Designing a helical minibinder against bacteriohemerythrin

How can a small protein grip a helical surface where exposed hydrophobic side chains lie among many glutamates? Covering nonpolar groups is favorable, but taking water away from a carboxylate is costly unless a polar partner replaces it. This site on bacteriohemerythrin from Betaproteobacteria poses both problems at once.

The target sequence: MALLNWKADYCTGNAKIDEDHRALFERVNDFHFAWQQNRDRKDIARVLNRLVEYAEEHFAREEEIMRASGYPGLARHQAIHEALFEQIFVLQGHFEDGRIRIDRDTVDFLRGWLVDHIVGEDMKFAAYVESGDEPAPARQASDIDVV

The starting binder, of 81 residues: SEVFREFDREMERLAPRARAAGISPNFFREFHEYARRFFRRRYEDLAAAGVPTEELLVFARDMAEENVARLLLYFRRMLSR

Structure prediction before any mutation:
Amino acid sequence: MALLNWKADYCTGNAKIDEDHRALFERVNDFHFAWQQNRDRKDIARVLNRLVEYAEEHFAREEEIMRASGYPGLARHQAIHEALFEQIFVLQGHFEDGRIRIDRDTVDFLRGWLVDHIVGEDMKFAAYVESGDEPAPARQASDIDVV
Amino acid sequence: SEVFREFDREMERLAPRARAAGISPNFFREFHEYARRFFRRRYEDLAAAGVPTEELLVFARDMAEENVARLLLYFRRMLSR
């Protein structure tokens, strides 16, 4: 049923970041569930809008935490956040305007959009905080279960 | 501020390009609002690091151009599914 299952390995060690990541998992799973249940377009649009809004808020909070820690990768991470947000913003707009229908590729896009960022980029920040010098290699996305 | 006005002016200068690609004025306005929020966070870091205003003006124009270029790319790419 759930597209994404939370694992302890996704924890960065920062309580607020980890809380946000759990909430993002929930919002992607809500979208997946609404699509599986053939909910009408307006309901799916509301779920997608909540995901988009929460993603921007989370990116801003994460960047503030990174700034406070002195993370040297902040500028690069901000650029990644901007590109990620632009992708889901365009997706939302196309869906709301009736230009696309949600399909399996759309669901897979959202899963990869979230998981790859956490495992690849957010875990680099976690490694920096733990070591104080260099980021550790990112953890593999293969640890994410797909239902 | 002068840097934010430069960013906004450049986004407005680029708006006809978005319209030519089929992007509605309302959609572009919302995009501009988001782009400004992302720009602010980047700008604040550069200003705190002591980057001169002249360089921040160049950064503002470059960021607006990059934002619109990516918007046009993603807008088209997702329609071709």
């Amino acid at each position: 049923m759930a597209l994404l299952n939370w694992k302890a390995d996704y924890c960065t060690g920062n309580a607020k970041i980890d809380e946000d990541h759990r909430a993002l998992f929930e919002r992607v799973n809500d979208f997946h569930f609404a699509w599986q249940q053939n909910r009408d377009r307006k309901d799916i649009a509301r779920v997608l809008n909540r995901l988009v809004e929460y993603a921007e808020e989370h990116f801003a909070r994460e960047e503030e935490i990174m700034r406070a820690s002195g993370y040297p990768g902040l500028a690069r991470h901000q650029a990644i956040h901007e590109a990620l947000f632009e992708q889901i913003f365009v997706l939302q707009g196309h869906f709301e305007d009736g230009r696309i229908r949600i399909d399996r590729d759309t669901v897979d896009f959202l899963r990869g959009w979230l998981v790859d960022h956490i495992v690849g980029e957010d875990m680099k920040f976690a490694a920096y905080v733990e070591s104080g010098d260099e980021p550790a290699p990112a953890r593999q996305a293969s640890d994410i279960d797909v239902v | 501020s002068e840097v934010f006005r430069e960013f906004d002016r450049e986004m407005e200068r680029l708006a006809p390009r978005a319209r030519a690609a089929g992007i509605s004025p309302n959609f572009f306005r919302e995009f501009h609002e988001y782009a400004r929020r992302f720009f602010r966070r980047r700008y604040e870091d550069l200003a705190a690091a002591g980057v001169p205003t002249e360089e921040l003006l160049v950064f503002a124009r470059d960021m607006a151009e990059e934002n619109v270029a990516r918007l046009l790319l993603y807008f088209r790419r997702m329609l071709s599914r």

All structures and outcomes here are computed, so statements about binding describe the predicted interface and rest on no experiment. The binder meets the target with its second and third helices. Mutations are always in the binder, and each variant is made from and compared with the template, the best design so far.

What follows from methionine in place of Glu30 and isoleucine in place of Phe38, both in helix 2? The variant scores far below the template. Glu30 originally lies against the target's Phe89, and Phe38 against its His81, Glu82 and Phe85. Branched isoleucine may fill the ring's space poorly, but the variant has no reliable pose in which to check this.

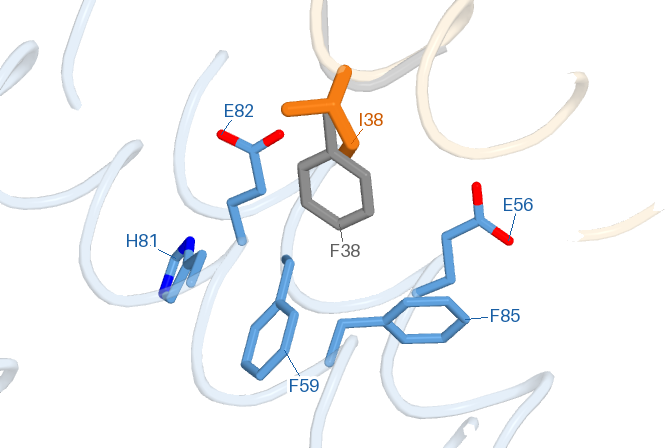
Isoleucine in place of Phe38 is overlaid on the template's pose near target His81, Glu82 and Phe85, with the old side chain gray, the new one orange and target residues blue. Here and below, any dashes link polar atoms that lie close in one sampled model; the discussion ignores those that don't recur across predictions.

How does the binder fare with alanine in place of Arg37 in helix 2 and arginine in place of Tyr74 in helix 3? The pair is predicted to impair binding severely, and no dependable pose emerges. Alanine cannot keep Arg37's salt bridge to target Glu56, and arginine probably cannot copy Tyr74's packing on target Glu86, Gln87 and Val90.

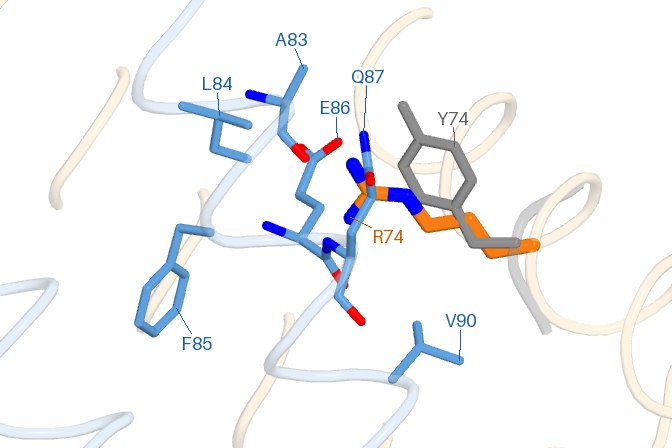
Arginine in place of Tyr74 is overlaid on the template's pose near target Glu86, Gln87 and Val90.

What about leucine in place of Phe27 in helix 2 and tyrosine in place of Leu71 in helix 3? This variant scores far below the template. Position 27 keeps target Phe89 but loses Val90 and Gly93, while position 71, previously just grazing Val90, now presses on Phe89 and Val90. The binder shifts, and its Asp45 loses a hydrogen bond to target Gln78. The bulkier tyrosine may displace the helices.

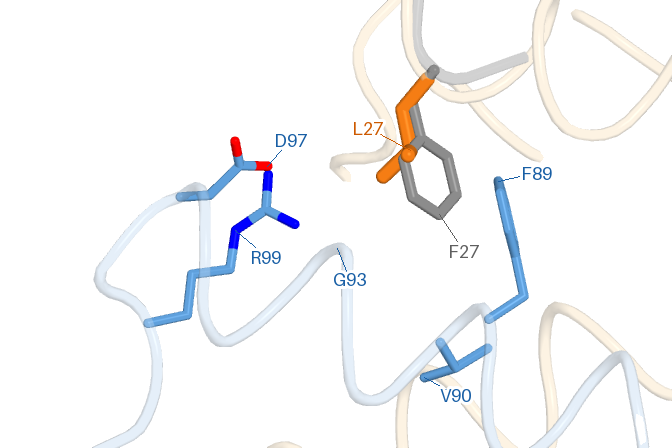
Leucine in place of Phe27 is shown with target Phe89, Val90 and Gly93.

What happens in helix 2 with phenylalanine in place of Tyr34 and arginine in place of Phe38? Predicted binding is greatly impaired, and the binder's placement becomes uncertain. In the template, Tyr34 rests on target Glu56, Phe85 and Phe89, sharing Phe85 with the binder's Phe38. The variant removes a hydroxyl and trades a ring for a charge, and either could be responsible.

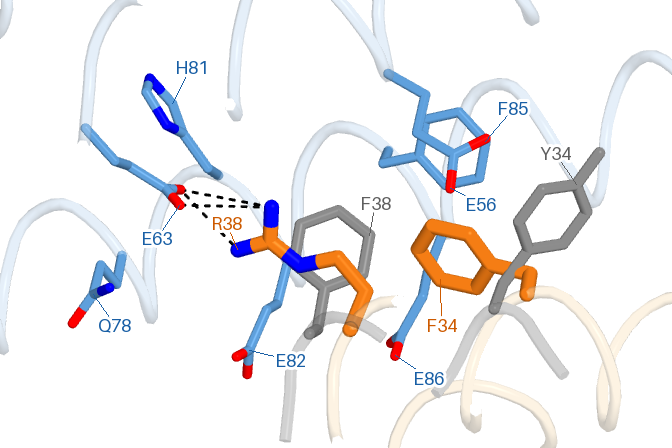
Arginine in place of Phe38 and phenylalanine in place of Tyr34 are shown with target Glu56, Glu82, Phe85 and Glu86.

How does helix 2 respond to aspartate in place of Glu30, lysine in place of Tyr34, lysine in place of Arg37 and tyrosine in place of Arg41? The result scores far below the template, with no trustworthy pose. Arg41 normally touches target Ala60 and pairs with Glu63, a salt bridge that tyrosine cannot make. Losing the ring of Tyr34 may add to the cost.

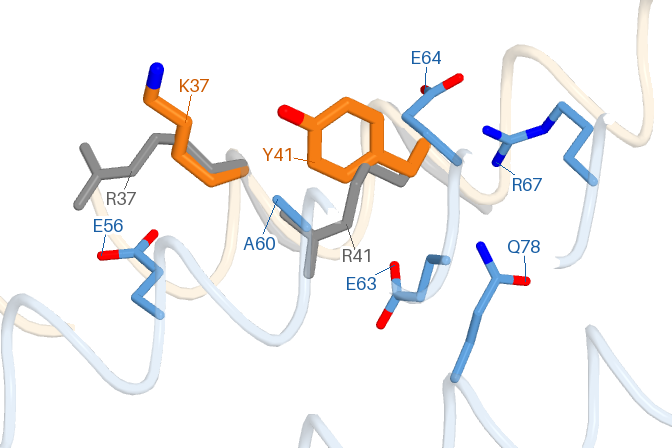
Tyrosine in place of Arg41 and lysine in place of Arg37 are overlaid on the template's pose near target Glu56, Ala60 and Glu63.

What comes of arginine in place of Phe38 with tryptophan in place of Phe75 in helix 3? The variant scores above the template and replaces it. Arg38 trades aromatic packing for salt bridges to target Glu63 and Glu82 and a hydrogen bond to the backbone of Gln78. Trp75 keeps the packing and backbone hydrogen bond with target His94, leaves Arg99 and spreads over Val90 and Gly93. Binder Tyr34 now hydrogen bonds to target Glu86, which phenylalanine could not do in the earlier Arg38 variant. That bond or the larger ring at 75 may explain the different outcomes.

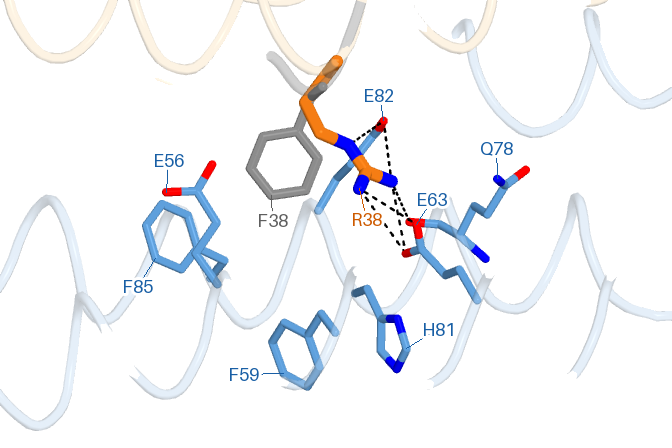
Arginine in place of Phe38 is shown with target Glu63, Gln78 and Glu82.

What is the effect of tryptophan in place of Glu30, isoleucine in place of Phe31, histidine in place of Tyr34 and glycine in place of Trp75? Together they are predicted to impair binding greatly, leaving the pose unresolved. Phe31, in helix 2, normally covers target Glu86 and Phe89, and Tyr34 lies on Phe85 and Glu86. Both change shape, while glycine removes Trp75's packing and may loosen helix 3.

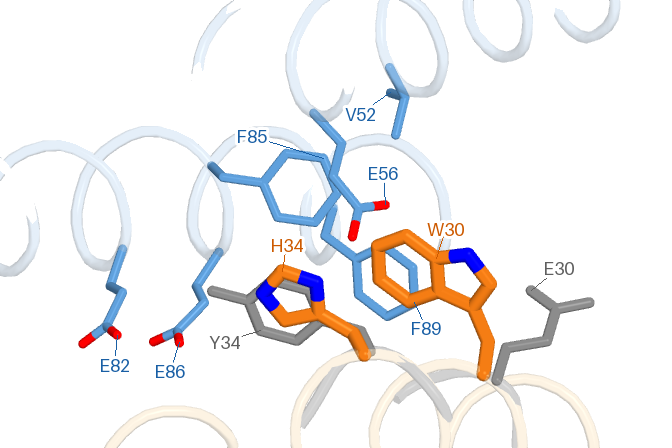
Histidine in place of Tyr34 and tryptophan in place of Glu30 are overlaid on the template's pose near target Phe85, Glu86 and Phe89.

Where does a variant land with tyrosine in place of Glu30 and, in helix 3, valine in place of Glu66, isoleucine in place of Arg70 and alanine in place of Leu79? It scores far below the template and cannot be placed reliably. Glu30 and Glu66 have little contact to lose, and Leu79 touches target His94 and Arg99. A plausible cost is the removal of Arg70's salt bridges to target Glu82 and Glu86.

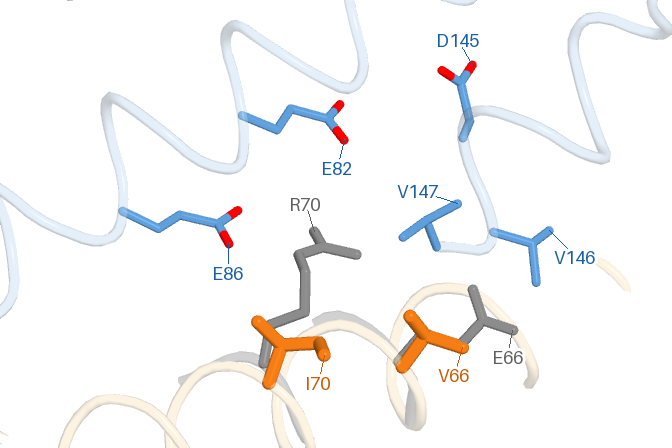
Isoleucine in place of Arg70 and valine in place of Glu66 are overlaid on the template's pose near target Glu82 and Glu86.

What results from alanine in place of Phe31, histidine in place of Arg70, serine in place of Tyr74 and glutamine in place of Leu79? Modelled binding is severely impaired. Ala31 retains only target Phe89, His70 loses the salt bridges, and Gln79 finds no steady partner. Ser74 reaches only target Glu86, where tyrosine also covers Ala83, Gln87 and Val90. The pose moves, probably because so much support disappears together.

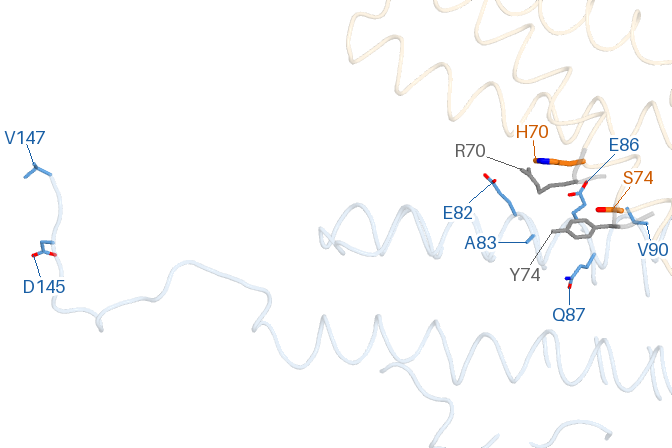
Serine in place of Tyr74 and histidine in place of Arg70 are shown with target Glu82, Glu86, Gln87 and Val90.

How do isoleucine in place of Phe31, lysine in place of Arg38, glutamine in place of Trp75 and tryptophan in place of the terminal Arg81 perform? They score far below the template, in a shifted pose. Gln75 holds target His94 but uncovers Val90 and Gly93, and Ile31 loses target Glu86. Lys38 pairs with target Glu82 and Glu86, giving up Glu63. Trp81 abandons arginine's contacts with target Asp105 and Thr106, so the blame cannot be placed on one mutation.

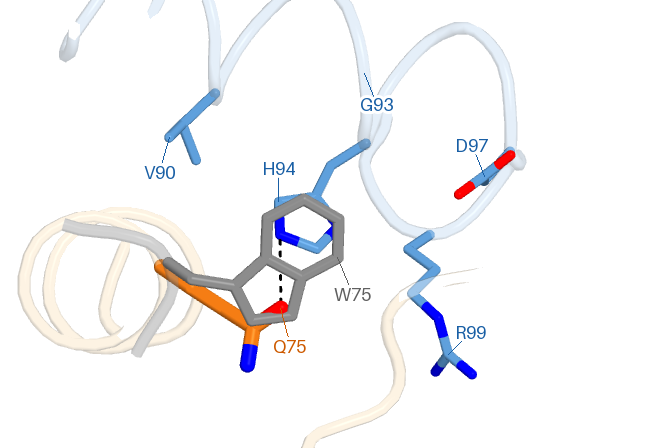
Glutamine in place of Trp75 is shown with target Val90, Gly93 and His94.

What follows from glutamate in place of Leu46 in helix 2 and alanine in place of Leu79? The pair is predicted to improve binding, and both enter the template. Position 46 has no steady target contact before or after. Ala79 only brushes target His94, whereas leucine rests on both His94 and Arg99. The contacts do not explain the gain, though they suggest that leucine's packing is dispensable.

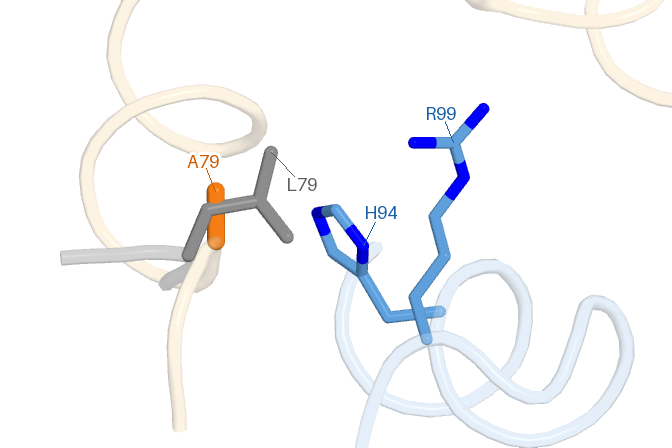
Alanine in place of Leu79 is shown with target His94 and Arg99.

What about serine in place of Tyr34 and serine in place of Arg42, both in helix 2? This variant scores far below the template. Ser34 hydrogen bonds to target Glu56 but gives up the packing on Phe85 and Glu86 and the hydrogen bond to Glu86. Nearby salt bridges also rearrange. Since Arg42 only grazes target Gln78, the missing ring is the likelier cause.

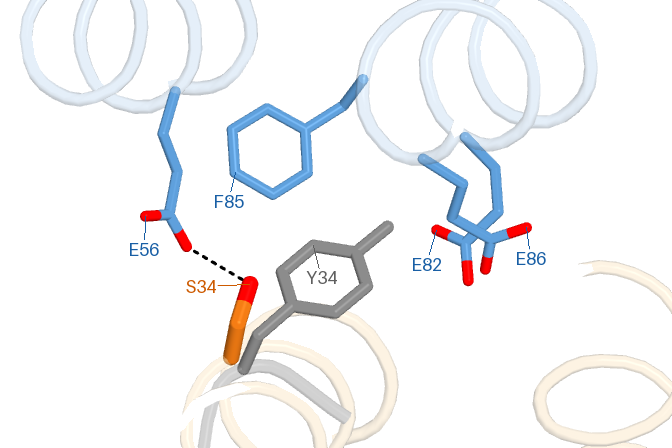
Serine in place of Tyr34 is shown with target Glu56, Phe85 and Glu86.

How does the binder fare with lysine in place of Arg37 and tyrosine in place of Arg38? It scores below the template. Lys37 preserves the salt bridge to target Glu56, while Tyr38 exchanges arginine's salt bridges for packing on target Glu56, His81, Glu82 and Phe85. Binder Tyr34 also loses its hydrogen bond to target Glu86. In this combination, the new packing apparently does not repay the lost polar contacts.

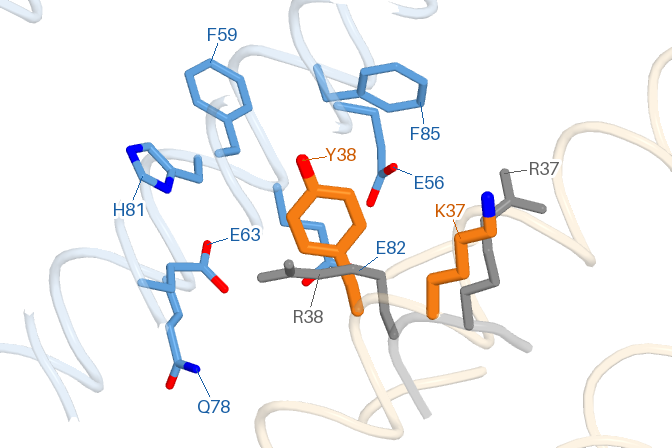
Tyrosine in place of Arg38 and lysine in place of Arg37 are shown with target Glu56, Glu63, Glu82 and Phe85.

What happens along helix 2 with isoleucine in place of Phe27, phenylalanine in place of Arg38, arginine in place of Glu44 and leucine in place of Ala49? The variant scores above the template, and all four mutations carry forward. Ile27 keeps the contacts with target Phe89 and Gly93. Phe38 gives up the salt bridges to lie against target Glu56, Glu82 and Phe85, and position 49 stays out of contact. Unlike the glutamate before it, Arg44 reaches the target, pairing with Glu64 and lying against Arg67 despite their like charges. This extension of the interface may help, but no variant isolates it.

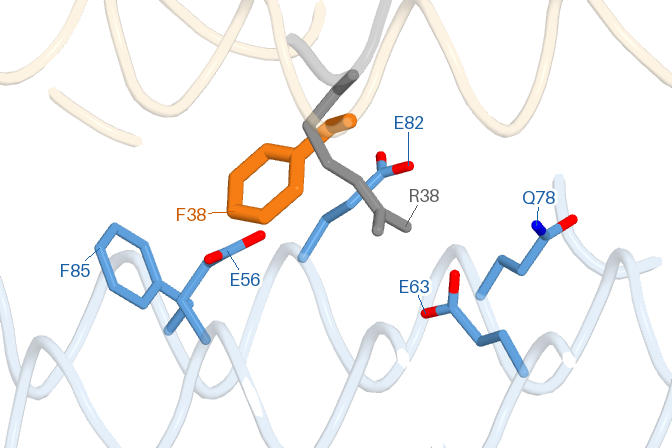
Phenylalanine in place of Arg38 is shown with target Glu56, Glu82 and Phe85.

What comes of glutamine in place of Arg37 and leucine in place of Tyr74? They are predicted to impair binding greatly. Neutral Gln37 loses the salt bridge to target Glu56 and scarcely reaches it. Leu74 still meets target Glu86, Gln87 and Val90 but misses Ala83. As before, these positions change together, so the charge, the ring or both may matter.

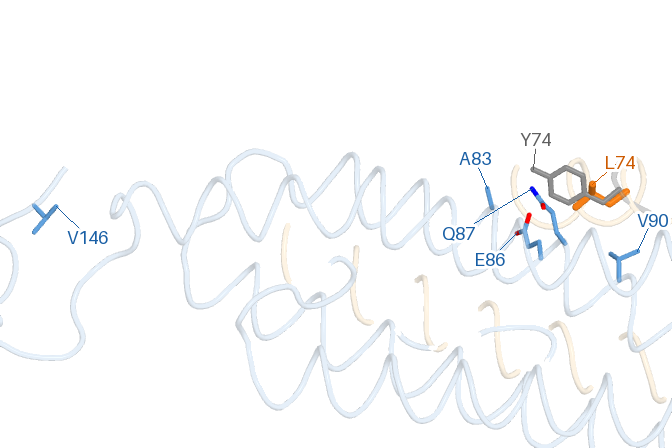
Leucine in place of Tyr74 is shown with target Ala83, Glu86, Gln87 and Val90.

What is the effect of threonine in place of Tyr34, leucine in place of Phe38, glutamine in place of Arg41 and alanine in place of Glu66? The variant scores far below the template and has no credible pose. Glu66 has no steady partner, so the cost more likely lies in removing the rings over target Phe85 and the charge that pairs with target Glu56 and Glu63.

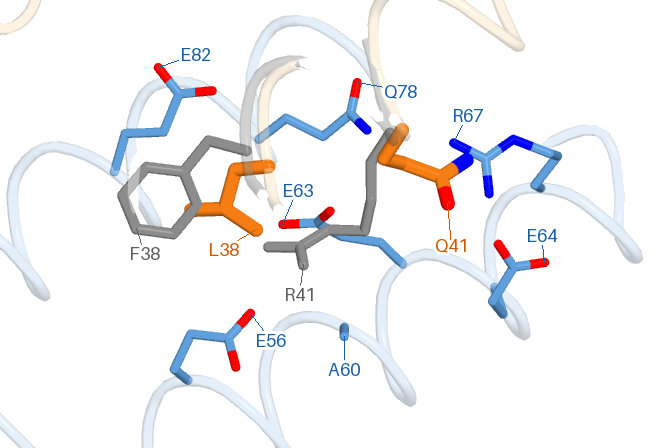
Glutamine in place of Arg41 and leucine in place of Phe38 are overlaid on the template's pose near target Glu56, Glu63 and Glu82.

How do leucine in place of Phe31, histidine in place of Arg37, glutamate in place of Arg42 and threonine in place of Asn67 in helix 3 perform? Predicted binding is severely impaired, and the pose is uncertain. In this template Arg42 pairs with target Glu82, so glutamate could turn attraction into repulsion. Histidine, mostly neutral, is also a poor substitute for Arg37 opposite target Glu56.

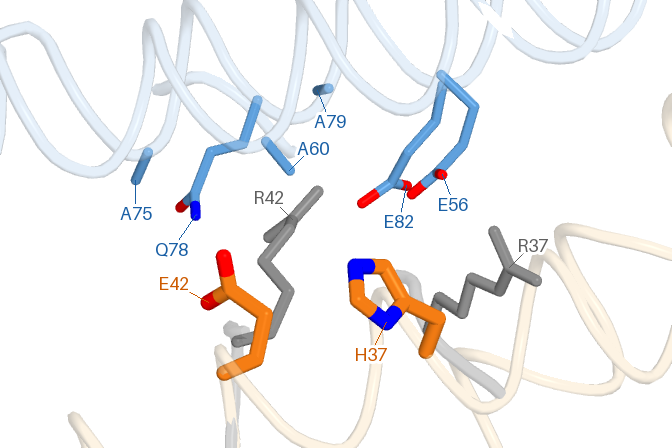
Glutamate in place of Arg42 and histidine in place of Arg37 are overlaid on the template's pose near target Glu56, Gln78 and Glu82.

What results from methionine in place of Phe31, serine in place of Arg44, proline in place of Glu66 and glutamine in place of Asn67? The combination scores far below the template, without a reliable pose. Positions 66 and 67 hardly meet the target, but proline may disrupt helix 3. The variant also sacrifices Phe31's ring and Arg44's salt bridge to target Glu64.

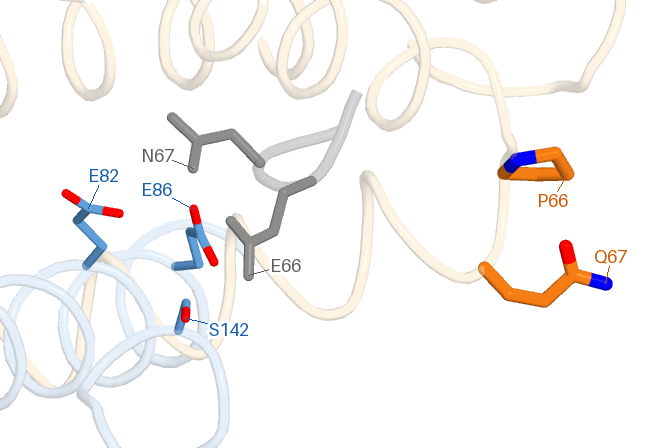
Glutamine in place of Asn67 and proline in place of Glu66 are overlaid on the template's pose near target Glu82 and Glu86.

What about tryptophan in place of Phe31 and tyrosine in place of Glu66? The pair is predicted to impair binding greatly, and no clear placement emerges. Phe31 fits against target Glu86 and Phe89, whereas Glu66 has no lasting contact. Tryptophan may be too large for that space, although an effect of Tyr66 cannot be excluded.

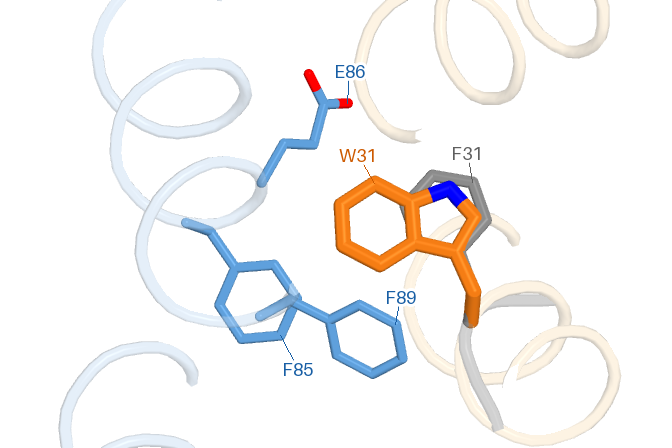
Tryptophan in place of Phe31 is overlaid on the template's pose near target Phe85, Glu86 and Phe89.

The best design overall is the template carrying Ile27, Arg44, Glu46, Leu49, Trp75 and Ala79, with the original Phe38 restored. It scores far above the starting binder, and its interface is predicted with confidence.

Its sequence: SEVFREFDREMERLAPRARAAGISPNIFREFHEYARRFFRRRYRDEAALGVPTEELLVFARDMAEENVARLLLYWRRMASR

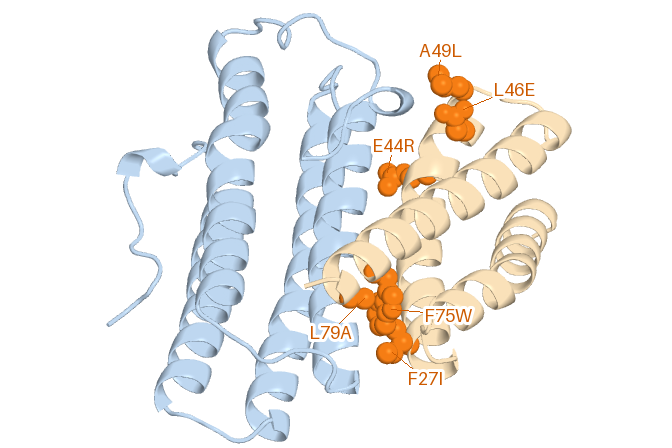
The whole final complex is shown with the target pale blue, the binder pale orange and the side chains that differ from the start as orange spheres.

The predictions favor an aromatic center bordered by positive charge. On helix 2, Phe31, Tyr34 and Phe38 cover the region around target Phe85 and Phe89. On helix 3, Tyr74, Trp75 and Met78 surround target Val90, with the latter two reaching His94. Binder arginines at 37, 41 and 44 meet target Glu56, Glu63 and Glu64, those at 42 and 70 serve target Glu82 and Glu86, and binder Asp45 pairs with target Arg67. With suitable accompanying mutations, position 27 accepts isoleucine, 38 accepts arginine and 79 needs only alanine.

Because every variant combines mutations, the preferences of single positions remain inferences. The predictions favor keeping phenylalanine at 31, tyrosine at 34 and 74, and a large ring at 75. They argue against replacing those rings with small or flexible polar side chains, neutralizing or reversing the bordering arginines, adding bulk at 31 or 71, and putting proline into helix 3.